Target, bacterial carbon monoxide dehydrogenase (possibly one domain of the full protein): MFSFILTFQREGTQVELSGSYIIDAPKHLVWEALVDPTVLETCIPGCEAVERVATDRYVGRIRGKVGPIKASFDGDLILTNLNPPDAYTMNVQGHGGLAGLAKAQADVAIEAIDEHTTRLTYTAKTELEGLLAKLAAKLVTGTAVKYVDRFFGCFSEQVISRRQAAEISS

Starting binder, a 73-residue minibinder: PPPSSSSSSFAAIRKMYDFMREYLDDLVEDYKRNGNPGYDDLVELRDILDEAMENGNVRVILQSFFVLFLIHP

This is the structural model for those sequences.
Amino acid sequence: MFSFILTFQREGTQVELSGSYIIDAPKHLVWEALVDPTVLETCIPGCEAVERVATDRYVGRIRGKVGPIKASFDGDLILTNLNPPDAYTMNVQGHGGLAGLAKAQADVAIEAIDEHTTRLTYTAKTELEGLLAKLAAKLVTGTAVKYVDRFFGCFSEQVISRRQAAEISS
Amino acid sequence: PPPSSSSSSFAAIRKMYDFMREYLDDLVEDYKRNGNPGYDDLVELRDILDEAMENGNVRVILQSFFVLFLIHP
């Protein structure tokens, strides 16, 4: 169903994931949801906020808990190679203490299968550095797939709900 | 040395390590009990965290926290 690839690297280890989803909605609705900060905030697990701060830039915060320790992770989400309504490259980088620990990049593209159905494809890469890079990649891979599944399950529901709402109001 | 976005004191790093270590012990036991295929990797993470604390490697301690966050919400 999903395909993801572990890429061999020197000391640093790149985690690469790719996948394809079929969404029962017209391409333009899928595109509108892909750039909507409300959809991102709703569907990213642990996400407290996603705010647009420039035309092509968003700021986000995720709050996590490990036992009794709570931590917030701030980051920038920057869109490049923006080609509406077809594709973009999403670049994620951490603020402050996470700067230089990990970077993520995702190429996202959508294509109409027909007037009612859209195919979404993505290729995402994360680079981890340092002593833990290889070990972290092994431990995170299964969980990363689950997070991606939850995101796109939520995403698909959001798009379909918006399609149904538009049908009712007409 | 890079600046930290969190506490810069040893006391804060020590508290983070102490909680993570206790939590990681419980998680290792859970993985063993359930036959989780990540058991050996989790034991290795615990060993690396202990060495990082002994050597004062704050970067590896923070990376360990991030990994634990990702695998155990």

The target surface at this site was largely greasy. Its strands offered Ile62, Val66, Ile69, Ala71 and Phe73, and its helices offered Leu98, Leu101, Leu135, Ala136, Leu139 and Val140. A loop added Leu131 and Leu132. Positive charge came from Arg63, Lys65 and Lys138, and Tyr147 lay toward one side.

The starting binder met this surface with three helices. From helix 1, Met16, Phe19 and Tyr23 faced the target around Val66, Pro68 and Ile69. From helix 2, Asp41, Glu44, Leu45 and Ile48 ran along the target's Leu131, Leu132, Leu135, Lys138 and Leu139. Helix 3 supplied the largest share: Gln63, Phe65, Phe66, Val67, Phe69, Leu70 and Ile71.

All structures and effects described here were computed from models of the interface; none was measured in an experiment. Each mutation was made on the running best, meaning the best design found up to that point.

## Trial 1: Leu62Gln

Leu62Gln, in helix 3 of the binder, was predicted to stabilize the complex, and it was carried forward. The original leucine had no steady contact with the target. The new glutamine only grazed the target's Phe73 and Gly97, while the binder's Val60 picked up a contact with the target's Leu131. These changes were too small to explain the gain with any certainty.

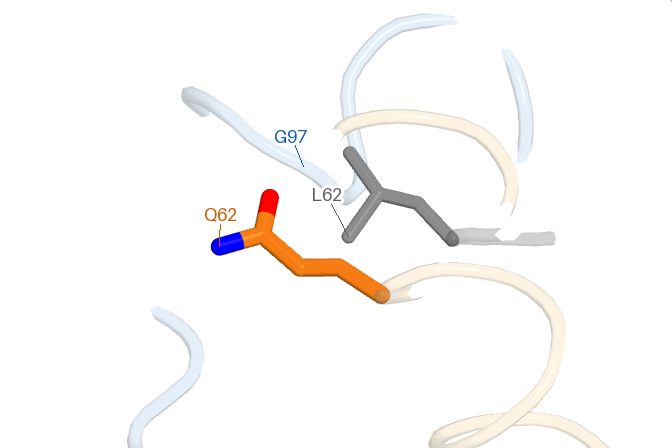
Close-up of Leu62Gln, with the old side chain in gray, the new one in orange and the target's Gly97 in blue. The close-ups each come from a single predicted structure, whose polar contacts are dashed; the text goes by what most predictions agree on, which may be fewer bonds.

## Trial 2: Asp30Leu

Asp30Leu, at a helix 1 position away from the target, was predicted to leave the stability of the complex about where it was, so the running best kept Asp30. Neither side chain held a steady contact with the target. The binder's Leu45 lost its contact with the target's Leu139, but with no clear effect on the outcome. A residue this far from the surface probably had little direct influence.

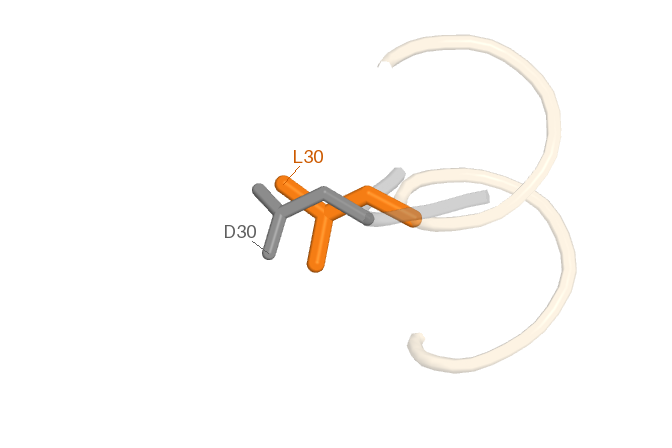
Close-up of Asp30Leu, where no target residue lies near enough to be drawn.

## Trial 3: Leu45Phe

In the middle of helix 2, Leu45Phe was predicted to destabilize the complex, and Leu45 was retained. The leucine had packed against the target's Leu135 and Leu139. The phenylalanine kept both and added Leu132, while the binder's Phe65 lost its contact with the target's Lys65. More contacts did not mean a better design here; the bulkier ring may have fitted less comfortably.

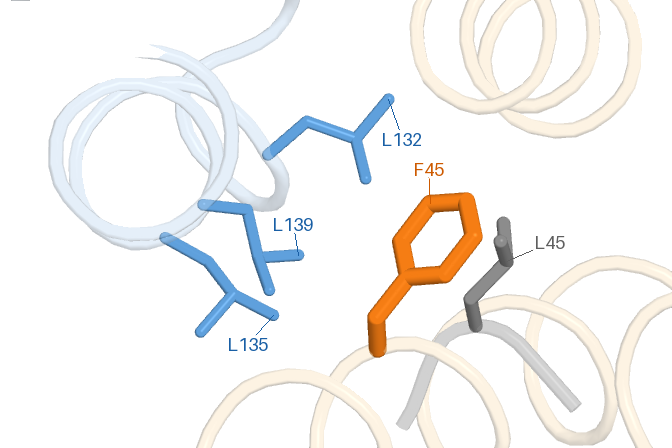
Close-up of Leu45Phe beside the target's Leu132, Leu135 and Leu139.

## Trial 4: Leu45Asn

Leu45Asn put a polar side chain at the same helix 2 position, and it too was predicted to destabilize the complex. The running best therefore still carried Leu45, which rested on the target's Leu135 and Leu139. With asparagine, the model could not place the binder reliably, so no new contacts can be described. A polar amide was probably a poor match for two leucines.

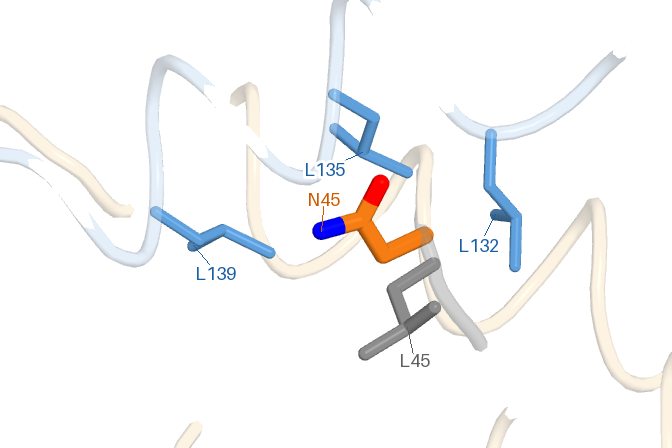
Close-up of Leu45Asn, the variant laid onto the earlier design's pose, with the target's Leu132, Leu135 and Leu139.

## Trial 5: Leu45Ile

Leu45Ile exchanged one greasy side chain for another of equal size but different branching. The complex was predicted to be destabilized, and the mutation was set aside. Isoleucine still touched the target's Leu135 but no longer reached Leu139, and the binder's Val60 lost the target's Leu131. Since greasiness was preserved, the shape of the side chain may have mattered at this position.

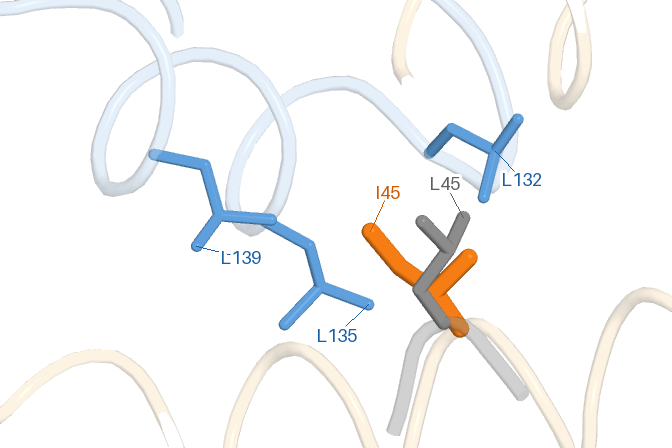
Close-up of Leu45Ile beside the target's Leu132, Leu135 and Leu139.

## Trial 6: Ile71Glu

Ile71Glu, near the end of helix 3, was predicted to destabilize the complex strongly, so Ile71 stayed. The isoleucine had sat against the target's Leu139 and Val140. Once glutamate replaced it, the modelled arrangement was no longer trustworthy. The likely reason is that a negative charge was a bad partner for these two nonpolar residues.

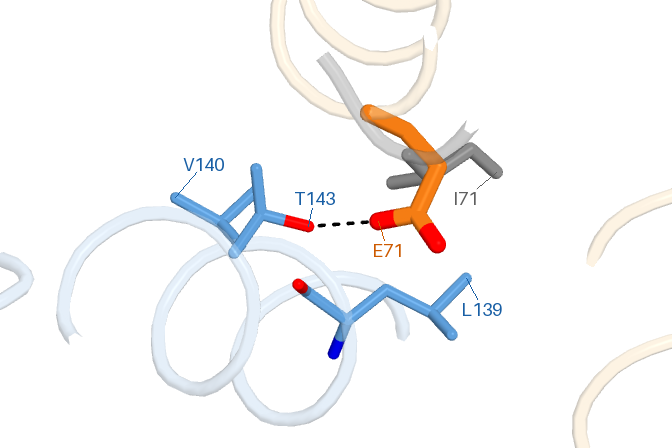
Close-up of Ile71Glu with the target's Leu139, Val140 and Thr143.

## Trial 7: Val67Gln

Val67Gln, also in helix 3, was predicted to be strongly destabilizing to the complex, and the running best did not change. Val67 had nestled against the target's Ala136 and Leu139. The glutamine variant gave no dependable pose from which to read contacts. A longer, polar side chain was presumably ill suited to the place of a compact, greasy one.

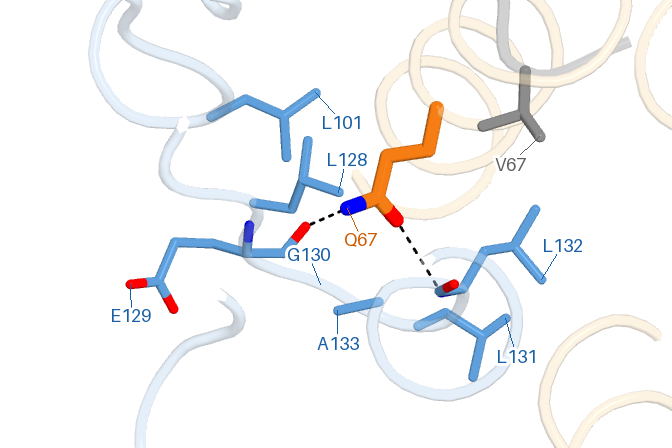
Close-up of Val67Gln with the target's Leu101, Leu128, Glu129, Gly130, Leu131, Leu132 and Ala133.

## Trial 8: Leu70Glu

For Leu70Glu, one more helix 3 mutation, a large destabilization of the complex was predicted, and Leu70 was kept. The leucine side chain had packed against the target's Val140 and Tyr147, while the residue's backbone hydrogen-bonded to Tyr147. The model offered no reliable placement for the glutamate variant. Putting a charge where a nonpolar side chain had been in contact probably carried a heavy cost.

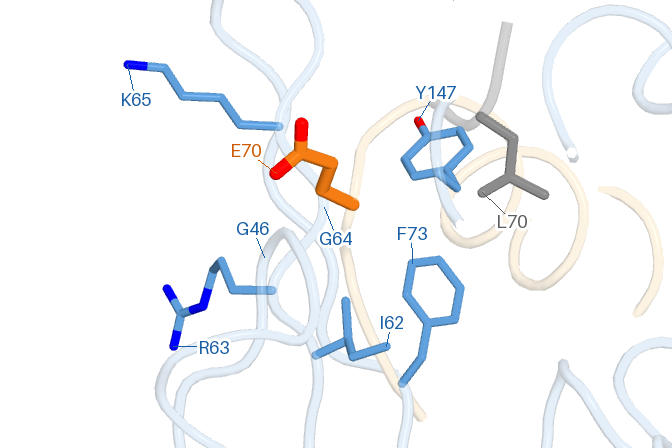
Close-up of Leu70Glu, the variant laid onto the earlier design's pose, with the target's Gly46, Ile62, Arg63, Gly64, Lys65, Phe73 and Tyr147.

## Trial 9: Leu45Glu

Leu45Glu returned to the middle of helix 2, this time with a negative charge, and was predicted to destabilize the complex. Leu45 stayed in the running best. The whole binder shifted on the target: residue 45 left Leu135 and Leu139 for Leu131. The binder's Leu24, Leu27 and Leu49 gained contacts with target leucines, but Tyr23 lost Val66, and Asp41 lost Leu135 and Lys138. Glutamate probably could not replace leucine's greasy contacts.

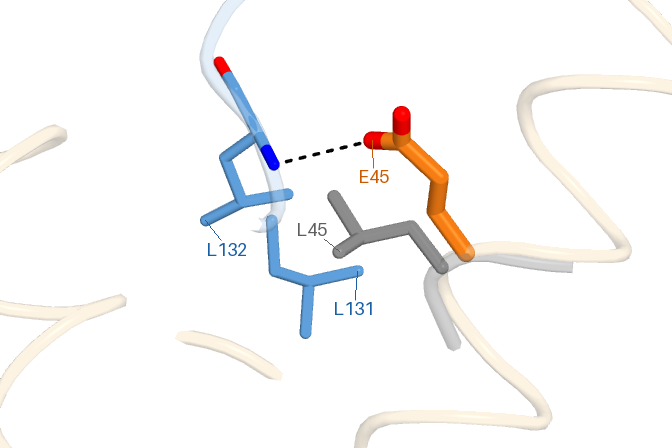
Close-up of Leu45Glu, the old binder laid onto the new pose, with the target's Leu131 and Leu132.

## Trial 10: Asp41Thr

Asp41Thr, in helix 2, was predicted to neither stabilize nor destabilize the complex noticeably, so Asp41 remained. The aspartate had packed on the target's Leu135, Lys138 and Leu139 and formed a salt bridge with Lys138. The threonine, which is uncharged, lost the salt bridge but kept all three packing contacts. Elsewhere, the binder's Phe66 gained Leu101 and its Phe65 lost Lys65. The salt bridge may have contributed little overall.

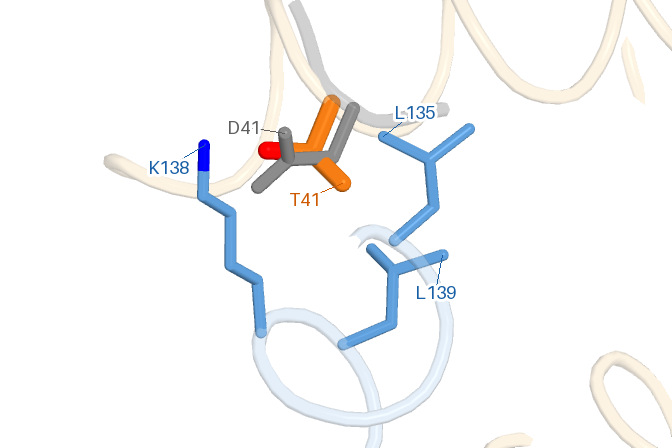
Close-up of Asp41Thr beside the target's Leu135, Lys138 and Leu139.

## Trial 11: Phe69Tyr

With Phe69Tyr, in helix 3, the predicted stability of the complex was essentially unchanged, and Phe69 was kept. The phenylalanine had lain on the target's Ile62 and Gly64. The tyrosine held both, added Val66, and its backbone hydrogen-bonded to Tyr147. The binder's His72 also gained a side-chain hydrogen bond to the backbone of the target's Lys65. An aromatic ring was present in both versions, which may be why they scored alike despite the added contacts.

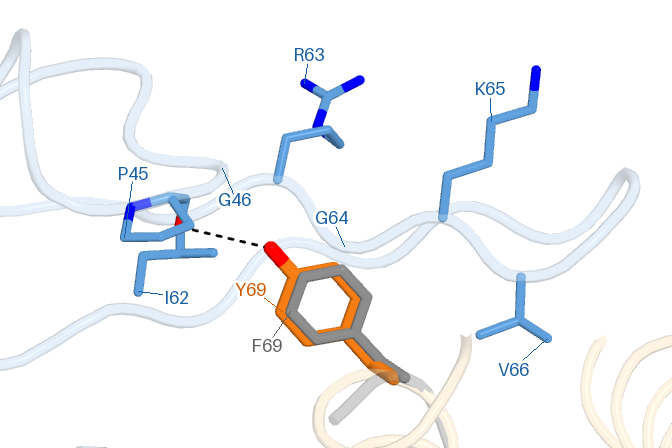
Close-up of Phe69Tyr with the target's Pro45, Gly46, Ile62, Arg63, Gly64, Lys65 and Val66.

## Trial 12: Phe19Asp

Phe19Asp replaced a large aromatic side chain in helix 1 with a small, charged one, yet the complex was predicted to be about as stable as before. The running best kept Phe19. That residue had covered the target's Val66, Gly67, Pro68 and Ile69; the aspartate touched only Pro68 and Ile69. Meanwhile the binder's Met20 gained Ile69, Phe66 gained Leu101 and Phe69 gained Val66, although Phe65 lost Lys65. The new contacts may have made up for the lost ring.

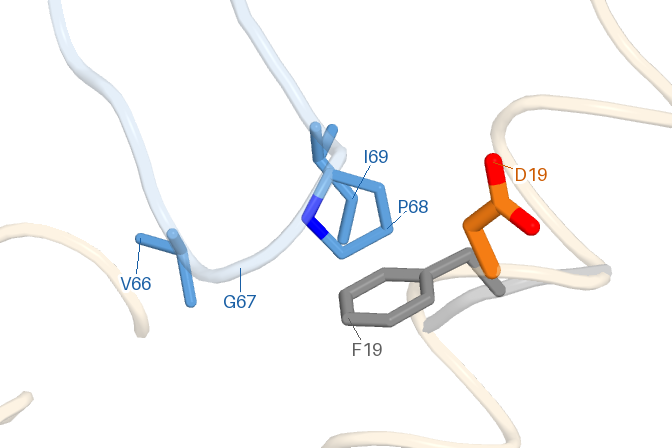
Close-up of Phe19Asp with the target's Val66, Gly67, Pro68 and Ile69.

## Trial 13: His72Phe

His72Phe, in the loop after helix 3, was predicted to destabilize the complex, and His72 was retained. The histidine had packed against the target's Val66. The phenylalanine lost that contact and made only a glancing one with Lys65. Extra greasiness did not help here, perhaps because the larger ring could not settle in the same place.

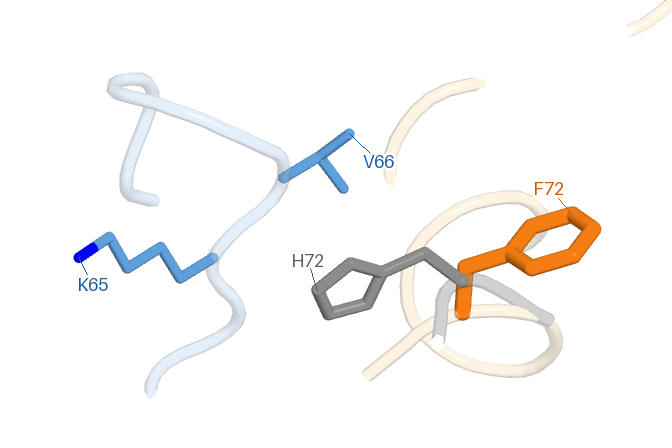
Close-up of His72Phe with the target's Lys65 and Val66.

## Trial 14: Gln62Met

Gln62Met revisited the position changed in the first trial, and it was predicted to make no real difference to the stability of the complex. Gln62 therefore stayed. The glutamine had only skimmed the target's Phe73 and Gly97, whereas the methionine packed more firmly on Phe73. Because a polar and a nonpolar side chain performed alike, polarity alone cannot account for the earlier gain over leucine. Both are longer and unbranched, which may be what suited this spot.

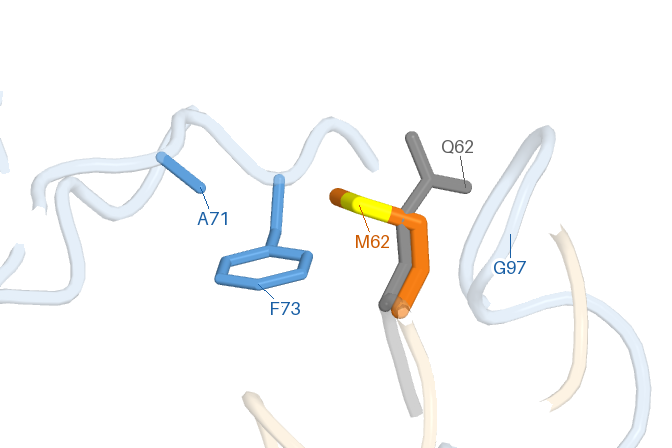
Close-up of Gln62Met with the target's Ala71, Phe73 and Gly97.

## Trial 15: Ile48Leu

Ile48Leu, toward the end of the helix 2 contact surface, was predicted to keep the complex at about the same stability, and Ile48 was kept. The isoleucine had packed on the target's Leu132; the leucine did so too and also reached Leu135. The binder's Phe66 gained Leu101 and its Phe69 gained Val66. Both side chains are nonpolar and equal in size, which fits the similar result.

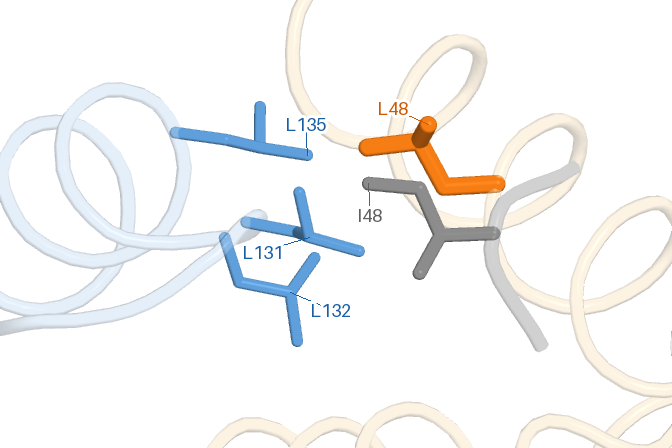
Close-up of Ile48Leu with the target's Leu131, Leu132 and Leu135.

## Trial 16: Leu42Gln

Leu42Gln, in helix 2, was predicted to destabilize the complex by a large margin, so Leu42 remained. The leucine had made only slight contact with the target's Leu139, and the glutamine variant had no pose that could be trusted. So small a contact does not explain so large a loss. One possibility is that this greasy side chain helped hold the binder itself together.

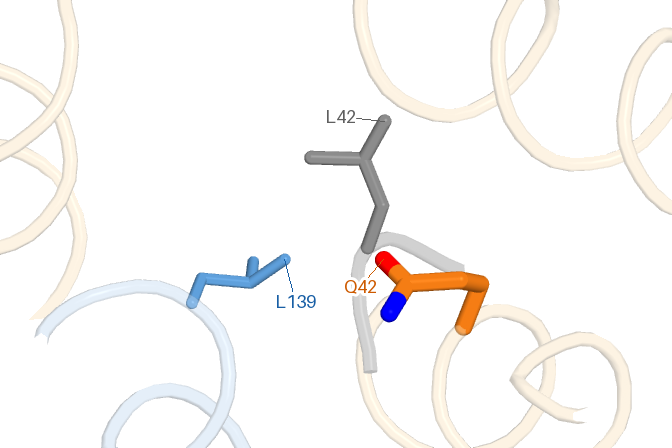
Close-up of Leu42Gln beside the target's Leu139.

## Trial 17: Asp18Arg

Asp18Arg reversed the charge at a helix 1 position, and it was predicted to stabilize the complex by a large margin. It became part of the running best, joining Gln62. Neither aspartate nor arginine had a steady contact with the target. Elsewhere, the binder's Tyr23 gained Gly67, and Gln63 packed on Leu131 while its side chain hydrogen-bonded to that residue's backbone. Against this, Phe19 lost Val66 and Gly67, and Asp41 lost its salt bridge with Lys138. This mixed set of changes does not clearly explain the size of the gain.

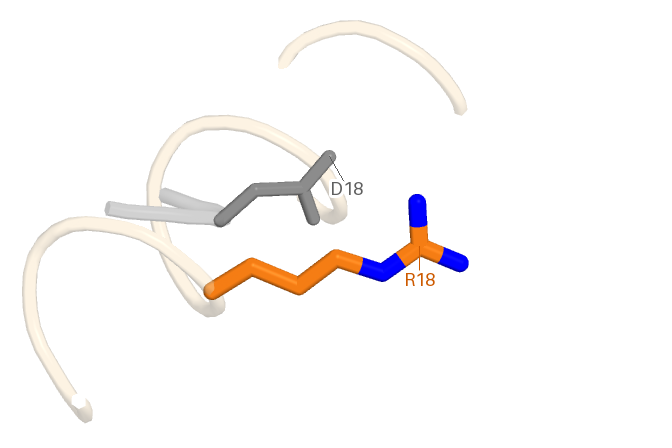
Close-up of Asp18Arg, where no target residue lies near enough to be drawn.

## Trial 18: Leu45Tyr

Leu45Tyr brought a large aromatic side chain with a polar hydroxyl to the middle of helix 2, and it was predicted to destabilize the complex strongly. Leu45 was kept, along with its contacts to the target's Leu135 and Leu139. The tyrosine variant could not be placed with confidence. Its size and its added polarity may both have counted against it.

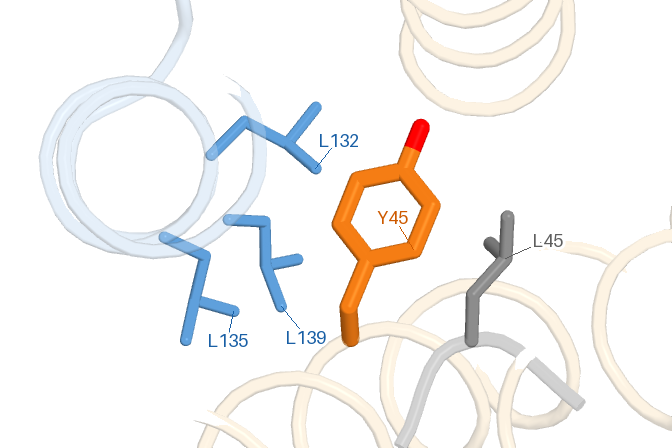
Close-up of Leu45Tyr with the target's Leu132, Leu135 and Leu139.

## The final design

The best design overall was the one from trial 17, which differed from the start by Leu62Gln and Asp18Arg. Its complex was predicted to be far more stable than the original.

Final binder: PPPSSSSSSFAAIRKMYRFMREYLDDLVEDYKRNGNPGYDDLVELRDILDEAMENGNVRVIQQSFFVLFLIHP

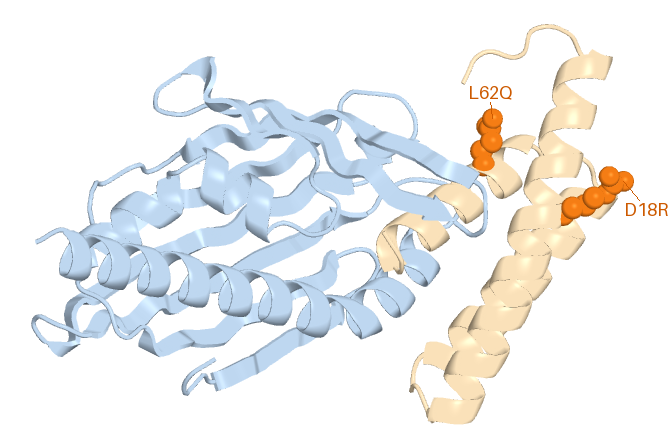
The whole final complex, with the target in pale blue, the binder in pale orange, and the side chains at positions 18 and 62 as orange spheres.

## What this target wants from a binder

The predictions favored a greasy helix 3 lying across the target's strands and helices. Val67, Leu70 and Ile71 carried much of this contact, and a polar or charged replacement at any of them was predicted to be very costly. Other nonpolar side chains were not tried there. Position 69 accepted either phenylalanine or tyrosine. Phe65 and Phe66 also made broad contacts in the final model, but neither was tested.

In helix 2, leucine was the clear preference at position 45, against the target's Leu135 and Leu139. Phenylalanine, isoleucine, asparagine, glutamate and tyrosine were all predicted to be worse, so both shape and greasiness seemed to matter. Leu42 was best left alone, at least when the alternative was glutamine. Position 48 took isoleucine or leucine equally well, and position 41 did not need its negative charge.

Some positions were more forgiving. Phe19 could become aspartate, and Asp30 could become leucine, with little predicted change. At position 62, glutamine was favored over leucine, and methionine did about as well as glutamine. His72 was favored over phenylalanine.

The largest predicted gain came from arginine in place of aspartate at position 18, which did not touch the target. Positions beyond the interface therefore deserve testing, though one substitution cannot show whether the benefit came from gaining a positive charge, losing a negative one, or something else. The choices to avoid were polar or charged side chains facing the target's Leu135, Leu139 and Val140, and the assumption that more contacts always make a better binder.